Client: The target is a nucleotidyl transferase AbiEii/AbiGii toxin family protein from candidate phyla bacteria.

Target sequence: MEQSKTADGIKIDSLLDIAVNKTFTIYQKPRGRDFIDLYLIIKEKEWSFTDLRKKARSKFETHMDPLQMAKQLLEADIVVDYPRMLLPLEPKIWQDFWKQEAAKLKNEALV

Starting nanobody, numbered sequentially: QVQLVESGGGLVQAGGSLRLSCAASGSVSDINAMGWYRQAPGKERELVAAIILRTITVYADSVKGRFTISRDNAKNTVYLQMNSLKPEDTAVYYCNFGNLFVEDYDDPDNIYWGKGTPVTVSS

Backbone model:
Amino acid sequence: MEQSKTADGIKIDSLLDIAVNKTFTIYQKPRGRDFIDLYLIIKEKEWSFTDLRKKARSKFETHMDPLQMAKQLLEADIVVDYPRMLLPLEPKIWQDFWKQEAAKLKNEALV
Amino acid sequence: QVQLVESGGGLVQAGGSLRLSCAASGSVSDINAMGWYRQAPGKERELVAAIILRTITVYADSVKGRFTISRDNAKNTVYLQMNSLKPEDTAVYYCNFGNLFVEDYDDPDNIYWGKGTPVTVSS
Repeated sequence: MEQSKTADGIKIDSLLDIAVNKTFTIYQKPRGRDFIDLYLIIKEKEWSFTDLRKKARSKFETHMDPLQMAKQLLEADIVVDYPRMLLPLEPKIWQDFWKQEAAKLKNEALV
Repeated sequence: QVQLVESGGGLVQAGGSLRLSCAASGSVSDINAMGWYRQAPGKERELVAAIILRTITVYADSVKGRFTISRDNAKNTVYLQMNSLKPEDTAVYYCNFGNLFVEDYDDPDNIYWGKGTPVTVSS
């Protein structure tokens, strides 16, 4: 994706900053909205969760254990406080995405 | 003070087409989610279609292949092209705008609804 003239740096980076912050929020205490928001941002920008985790580790100066993160991602299947967003997504779509990311993290921890 | 104004509704025969439009009547910032819902008498409001950020679209199964959502990136305007209309599409259609970047996007202050535009599809 070209970030030419709209790359005032600050405005384009604000979406990345939101994604990095939500990655850390998921590690600590996620809400259903955090899973949905981050899924949408990742899909639109085609960013990787691995890169977002690296940026969150740097920004918040906190090691994020892969197995603990995998546990947090599996919360996407059991959170019950879905926001009444004006634009609700079918939950299976983002829940399946986060299950796949959790599986990747479990595999990282084994090897 | 922002109002959403729908237009383009009306009466149409089955098999026909309508194009709905929705525009904000004031300045809105950071709108990155726009959608259309509908409510038939005695039924709950249901999602018809949504466009999120620039490229992500979502459709109810009942309208896939018949309806197309789009937006004008230069304006905060969303459109719903409704083709091959059926009597079960009869409802009041509402647009809404929201901002996914706020920390609590289910806050009523971050969600705008239109007043609705009726669509009647006759046999």

Consultant: All structures and binding effects discussed here are computed, not measured.

Client: What happens with isoleucine in place of Ala33, in the binder's CDR1?

Consultant: It is predicted to improve binding and becomes the incumbent, the design that further mutations build on. Alanine has no consistent partner, whereas isoleucine reaches Leu86 and Pro88 in a target loop. The binder's CDR2 also gains contacts with target Pro88 and Leu40, so the larger nonpolar side chain probably fills a gap.

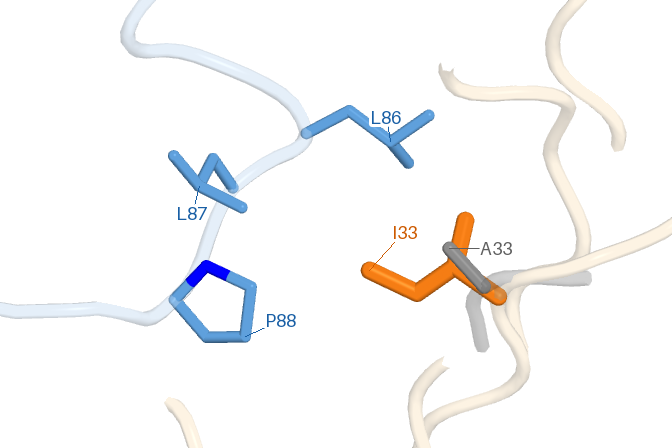
Isoleucine (orange) in place of Ala33 (gray), with target Leu86, Leu87 and Pro88 in blue. Only one of the repeated predictions is pictured each time, with dashes for its possible hydrogen bonds; the discussion ignores those that don't recur across predictions.

Client: And glycine in place of Ile52, in CDR2?

Consultant: That candidate underperforms the incumbent in silico. Isoleucine rests against target Leu40, Pro88 and Leu89, while glycine only grazes target Glu44 and Leu87, and the binder shifts. New contacts form elsewhere but apparently cannot replace that hydrophobic support.

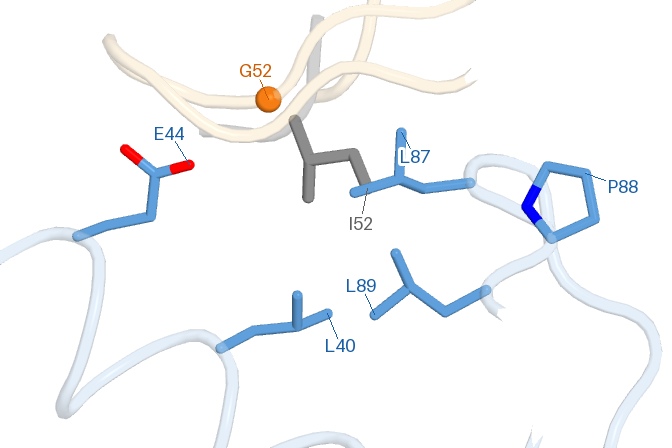
Glycine in place of Ile52, with target Leu40, Glu44, Leu87, Pro88 and Leu89.

Client: Back in CDR1, what about asparagine in place of Ile33?

Consultant: It is predicted to impair binding severely. Isoleucine lies against target Leu86 and Pro88, but with asparagine no reliable bound arrangement emerges. A polar amide likely suits this nonpolar patch poorly, and Ile33 stays.

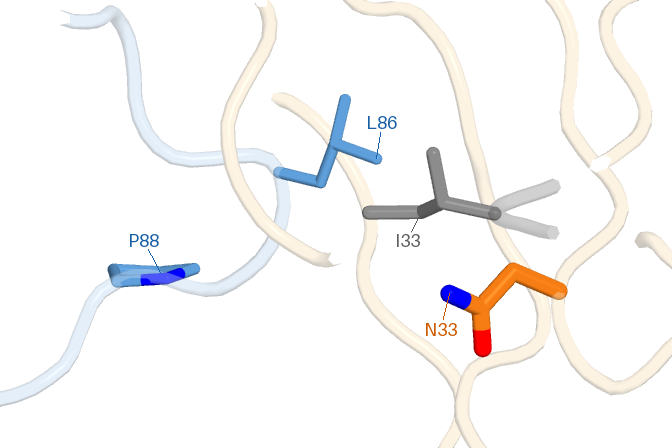
Asparagine in place of Ile33, with target Leu86 and Pro88.

Client: How about phenylalanine in place of Ile31 in CDR1, together with serine in place of Asp107 in CDR3?

Consultant: The pair outperforms the incumbent in silico, and both mutations carry forward. Ile31 only brushes target Ile10, and Phe31, Asp107 and Ser107 all lack a consistent partner. Binder Tyr105 gains contact with target Leu86, but the contacts offer no clear explanation, and neither mutation can be credited alone.

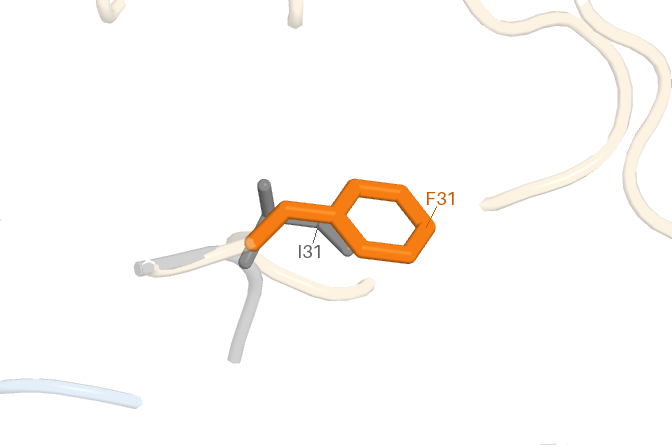
Phenylalanine in place of Ile31, with no target residue near enough to draw.

Client: What does tyrosine in place of Leu100 do in CDR3?

Consultant: It is predicted to impair binding, so leucine stays. Leucine lightly touches target Asp37, Leu40 and Leu86; tyrosine hydrogen-bonds to Asp37 and meets target Met85. However, the binder moves, losing contacts with target Leu89 and Ile18 and a backbone hydrogen bond to target Arg33. Accommodating the ring seems to cost more than its new bond returns.

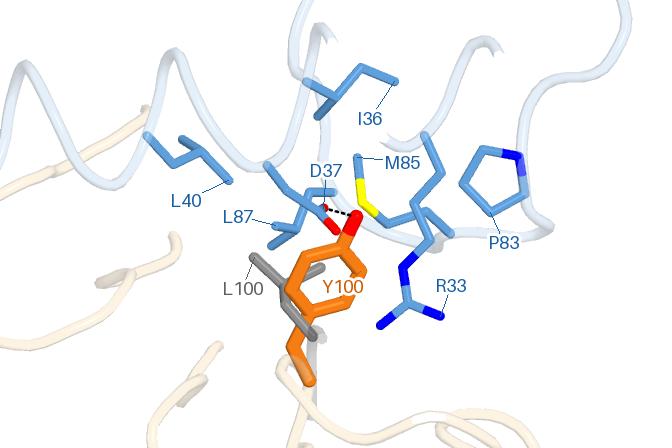
Tyrosine in place of Leu100, with target residues including Arg33, Asp37, Leu40 and Met85.

Client: And isoleucine in place of Asp30 in CDR1, with methionine in place of Val58 in CDR2?

Consultant: This candidate underperforms in silico, and neither mutation is kept. Ile30 skims target Asp8, where aspartate has no regular contact, and methionine sits more fully on target Pro88 and Leu89 than valine does. Meanwhile, binder Ile52 loses Leu89, and binder Arg54 approaches the likewise positive target Lys45. Crowding or repulsion could be responsible, but the mutations' effects cannot be separated.

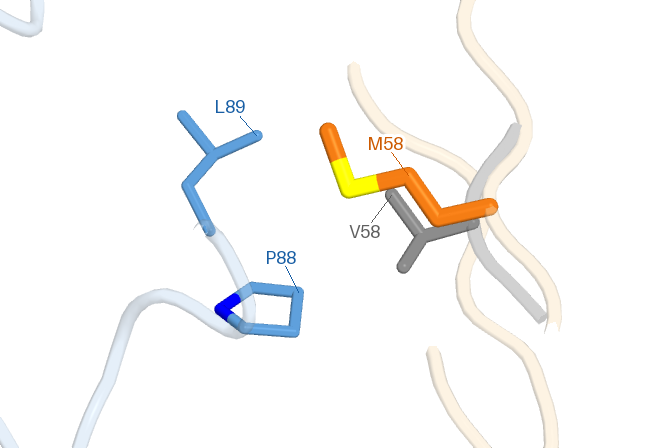
Methionine in place of Val58, with target Pro88 and Leu89.

Client: What about glycine in place of Arg54, in CDR2?

Consultant: The mutation is predicted to impair binding and is dropped. Both residues hydrogen-bond to target Glu44 through the backbone, but binder Ile52 trades target Pro88 and Leu89 for Leu87. Glycine's flexibility may loosen the loop that positions Ile52.

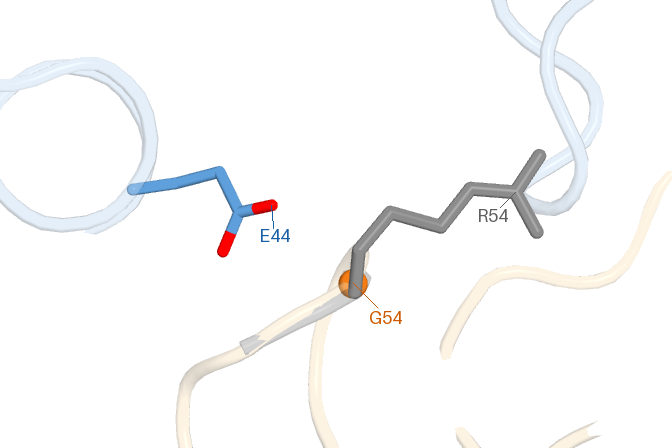
Glycine in place of Arg54, with target Glu44.

Client: How does arginine in place of Tyr105 fare in CDR3?

Consultant: It roughly matches the incumbent in silico, so tyrosine remains. Tyrosine lies against target Arg33, Pro83 and Leu86 and hydrogen-bonds to target Asp37. Arginine swaps Leu86 for Met85 and forms a salt bridge with Asp37, but brings its positive charge near Arg33. Attraction and repulsion plausibly cancel.

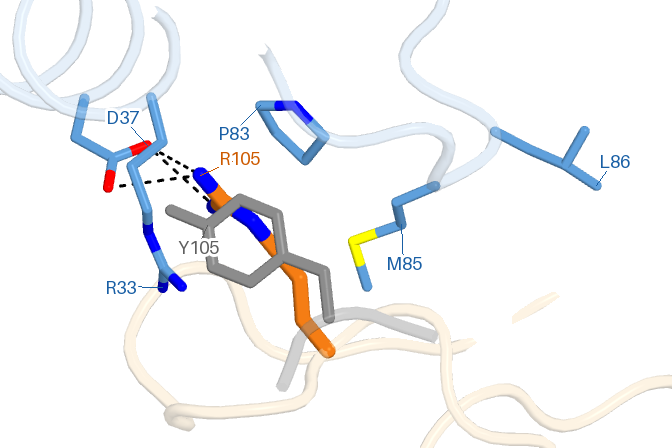
Arginine in place of Tyr105, with target Arg33, Asp37, Pro83, Met85 and Leu86.

Client: Suppose CDR2 has arginine in place of Ile52 and proline in place of Ile56?

Consultant: That candidate underperforms badly in silico and is set aside. Between them, the isoleucines cover target Leu40, Lys43, Glu44, Pro88 and Leu89, whereas the mutated binder cannot be placed with confidence. A charge in a hydrophobic patch, proline's backbone constraint, or both might explain it.

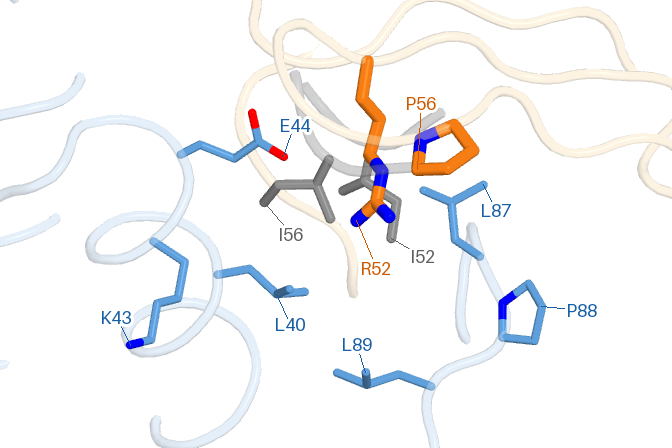
Arginine in place of Ile52 and proline in place of Ile56, with target residues including Leu40, Glu44, Pro88 and Leu89.

Client: And leucine in place of Ile111, in CDR3?

Consultant: Predicted binding is essentially unchanged, and the incumbent stands. Contact moves from target Leu86 to Met85, apparently an even exchange of nonpolar partners.

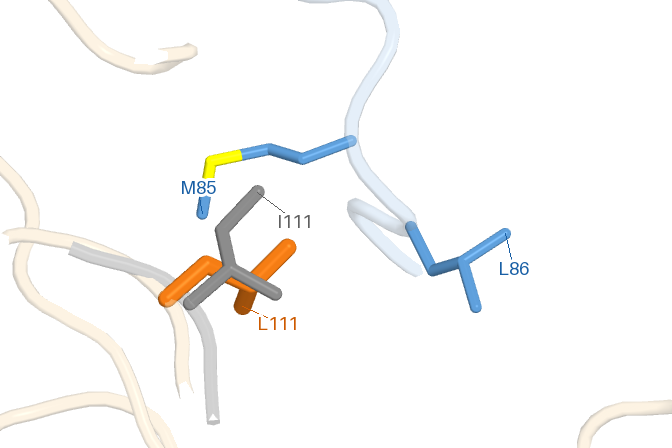
Leucine in place of Ile111, with target Met85 and Leu86.

Client: What comes of lysine in place of Phe101, also in CDR3?

Consultant: It is predicted to impair binding sharply, so phenylalanine stays. The ring nestles among Leu15, Ile18, Asp37 and Ile41 on the target's helices; lysine yields no dependable complex. Despite the nearby aspartate, this mostly hydrophobic site seems ill suited to a flexible, charged chain.

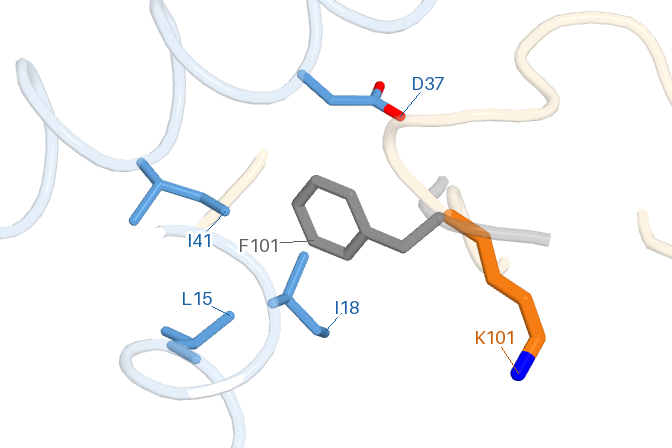
Lysine in place of Phe101, overlaid on the earlier design's pose, with target Leu15, Ile18, Asp37 and Ile41.

Client: What about tyrosine in place of the binder's Ile111?

Consultant: It performs about level with the incumbent in silico and is not adopted. Like leucine, it exchanges target Leu86 for Met85. Binder Asp106 gains contact with target Arg84, while binder Ile33 and Tyr105 lose Leu86. The position appears to tolerate different bulky side chains.

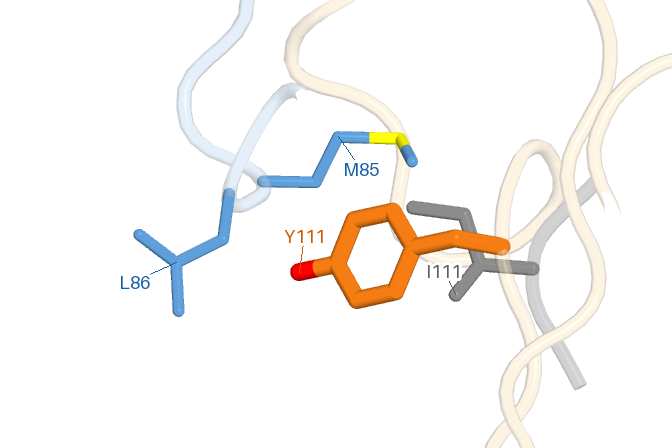
Tyrosine in place of Ile111, with target Met85 and Leu86.

Client: And valine in place of Thr55, in CDR2?

Consultant: Valine underperforms in silico, so threonine is retained. Both touch target Glu44 and bond to it through the backbone, but only threonine adds a side-chain hydrogen bond. Since their shapes are similar, the missing hydroxyl is the likely cause.

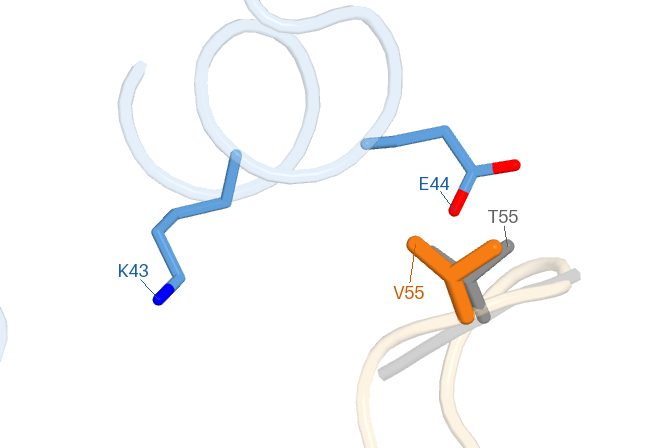
Valine in place of Thr55, with target Lys43 and Glu44.

Client: How about glutamine in place of Gly98, in CDR3?

Consultant: It is predicted to improve binding greatly, and this candidate becomes the incumbent. Glycine scarcely reaches target Leu86, while glutamine lies against it and hydrogen-bonds to its backbone, probably anchoring the target loop. Binder Phe31 now meets target Leu15 and Ile18, and binder Val58 settles on target Pro88. These gains seem to outweigh binder Ile33 and Tyr105 losing Leu86, and binder Val102 losing a backbone hydrogen bond to target Arg33.

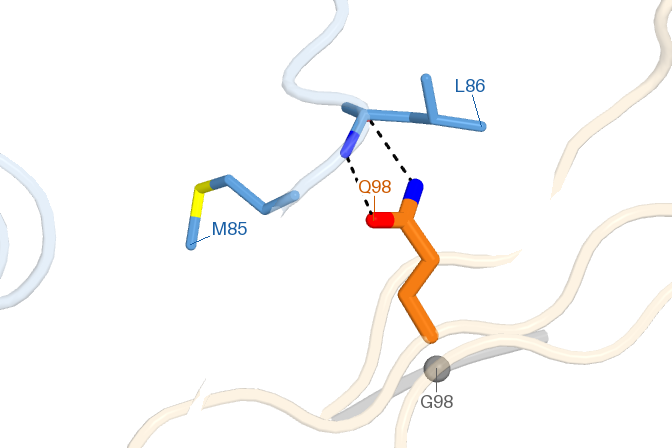
Glutamine in place of Gly98, with target Met85 and Leu86.

Client: What does tyrosine in place of Phe31 do in CDR1?

Consultant: It leaves predicted binding about the same, and phenylalanine stays. Either ring covers target Leu15 and Ile18. Tyrosine adds a hydrogen bond to target Ser14, while binder Val58 loses target Pro88. The new bond may do little more than replace one with water.

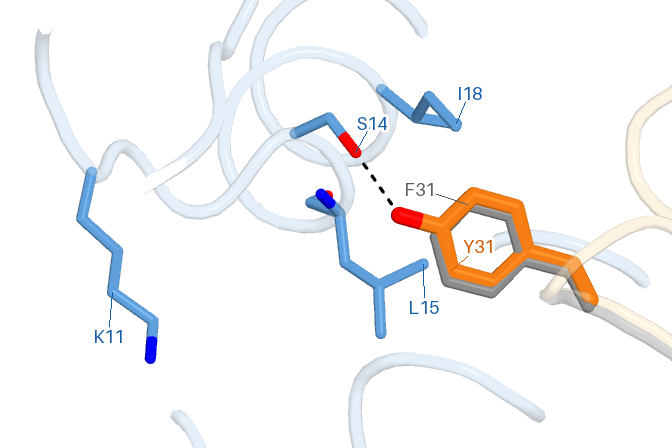
Tyrosine in place of Phe31, with target Lys11, Ser14, Leu15 and Ile18.

Client: And tyrosine in place of Phe101, in CDR3?

Consultant: That candidate underperforms by a wide margin in silico. Phenylalanine's contacts with target Leu15, Ile18, Asp37 and Ile41 give way to a glancing touch on target Arg33. Binder Val58 and Leu100 also lose target Leu89 and Leu40, respectively. As with lysine, the site seems to reject a polar tip, and it may lack room for the hydroxyl.

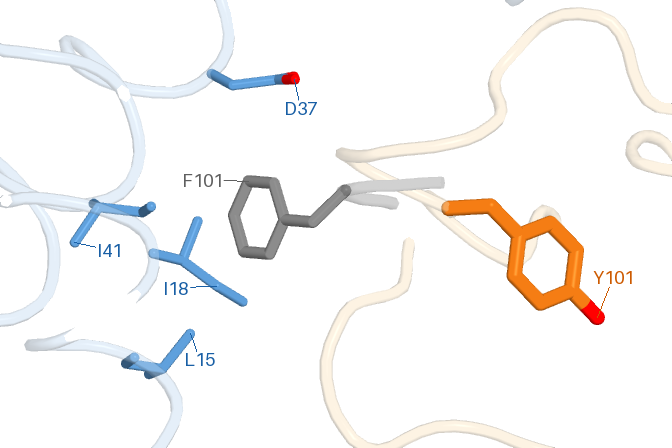
Tyrosine in place of Phe101, with target Leu15, Ile18, Asp37 and Ile41.

Client: Which design comes out best overall?

Consultant: The one with phenylalanine in place of Ile31, isoleucine in place of Ala33, glutamine in place of Gly98 and serine in place of Asp107. It far outperforms the starting nanobody in silico, with a confidently predicted interface.

Final sequence: QVQLVESGGGLVQAGGSLRLSCAASGSVSDFNIMGWYRQAPGKERELVAAIILRTITVYADSVKGRFTISRDNAKNTVYLQMNSLKPEDTAVYYCNFQNLFVEDYDSPDNIYWGKGTPVTVSS

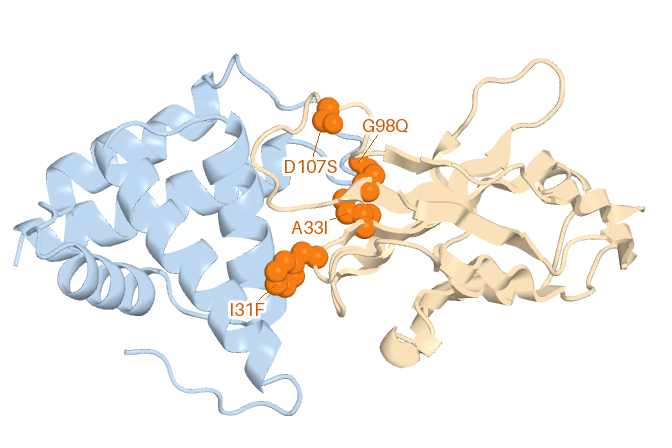
The final complex, with the target pale blue, the binder pale orange and side chains that differ from the start as orange spheres.

Client: So what does this target want from a binder?

Consultant: The predictions favor nonpolar coverage of its helices and adjoining loop, secured by well-placed hydrogen bonds. On the helices, that means binder Phe101 against target Leu15, Ile18 and Ile41, with phenylalanine or tyrosine serving about equally at binder position 31. Binder Ile33 meets target Pro88, Ile52 bridges target Leu40, Pro88 and Leu89, and Ile56 adds contact around target Leu40.

The favored polar links join binder Gln98 to the target's Leu86 backbone and binder Thr55 to target Glu44. Binder position 105 can engage target Asp37 with tyrosine or arginine, and binder position 111 accepts isoleucine, leucine or tyrosine.

In the binder, the predictions argue against polar side chains at 33 and 101, glycine at 52 or 54, tyrosine at 100, and losing the hydroxyl at 55. An added hydrogen bond is not by itself expected to strengthen binding, especially when it displaces neighboring contacts.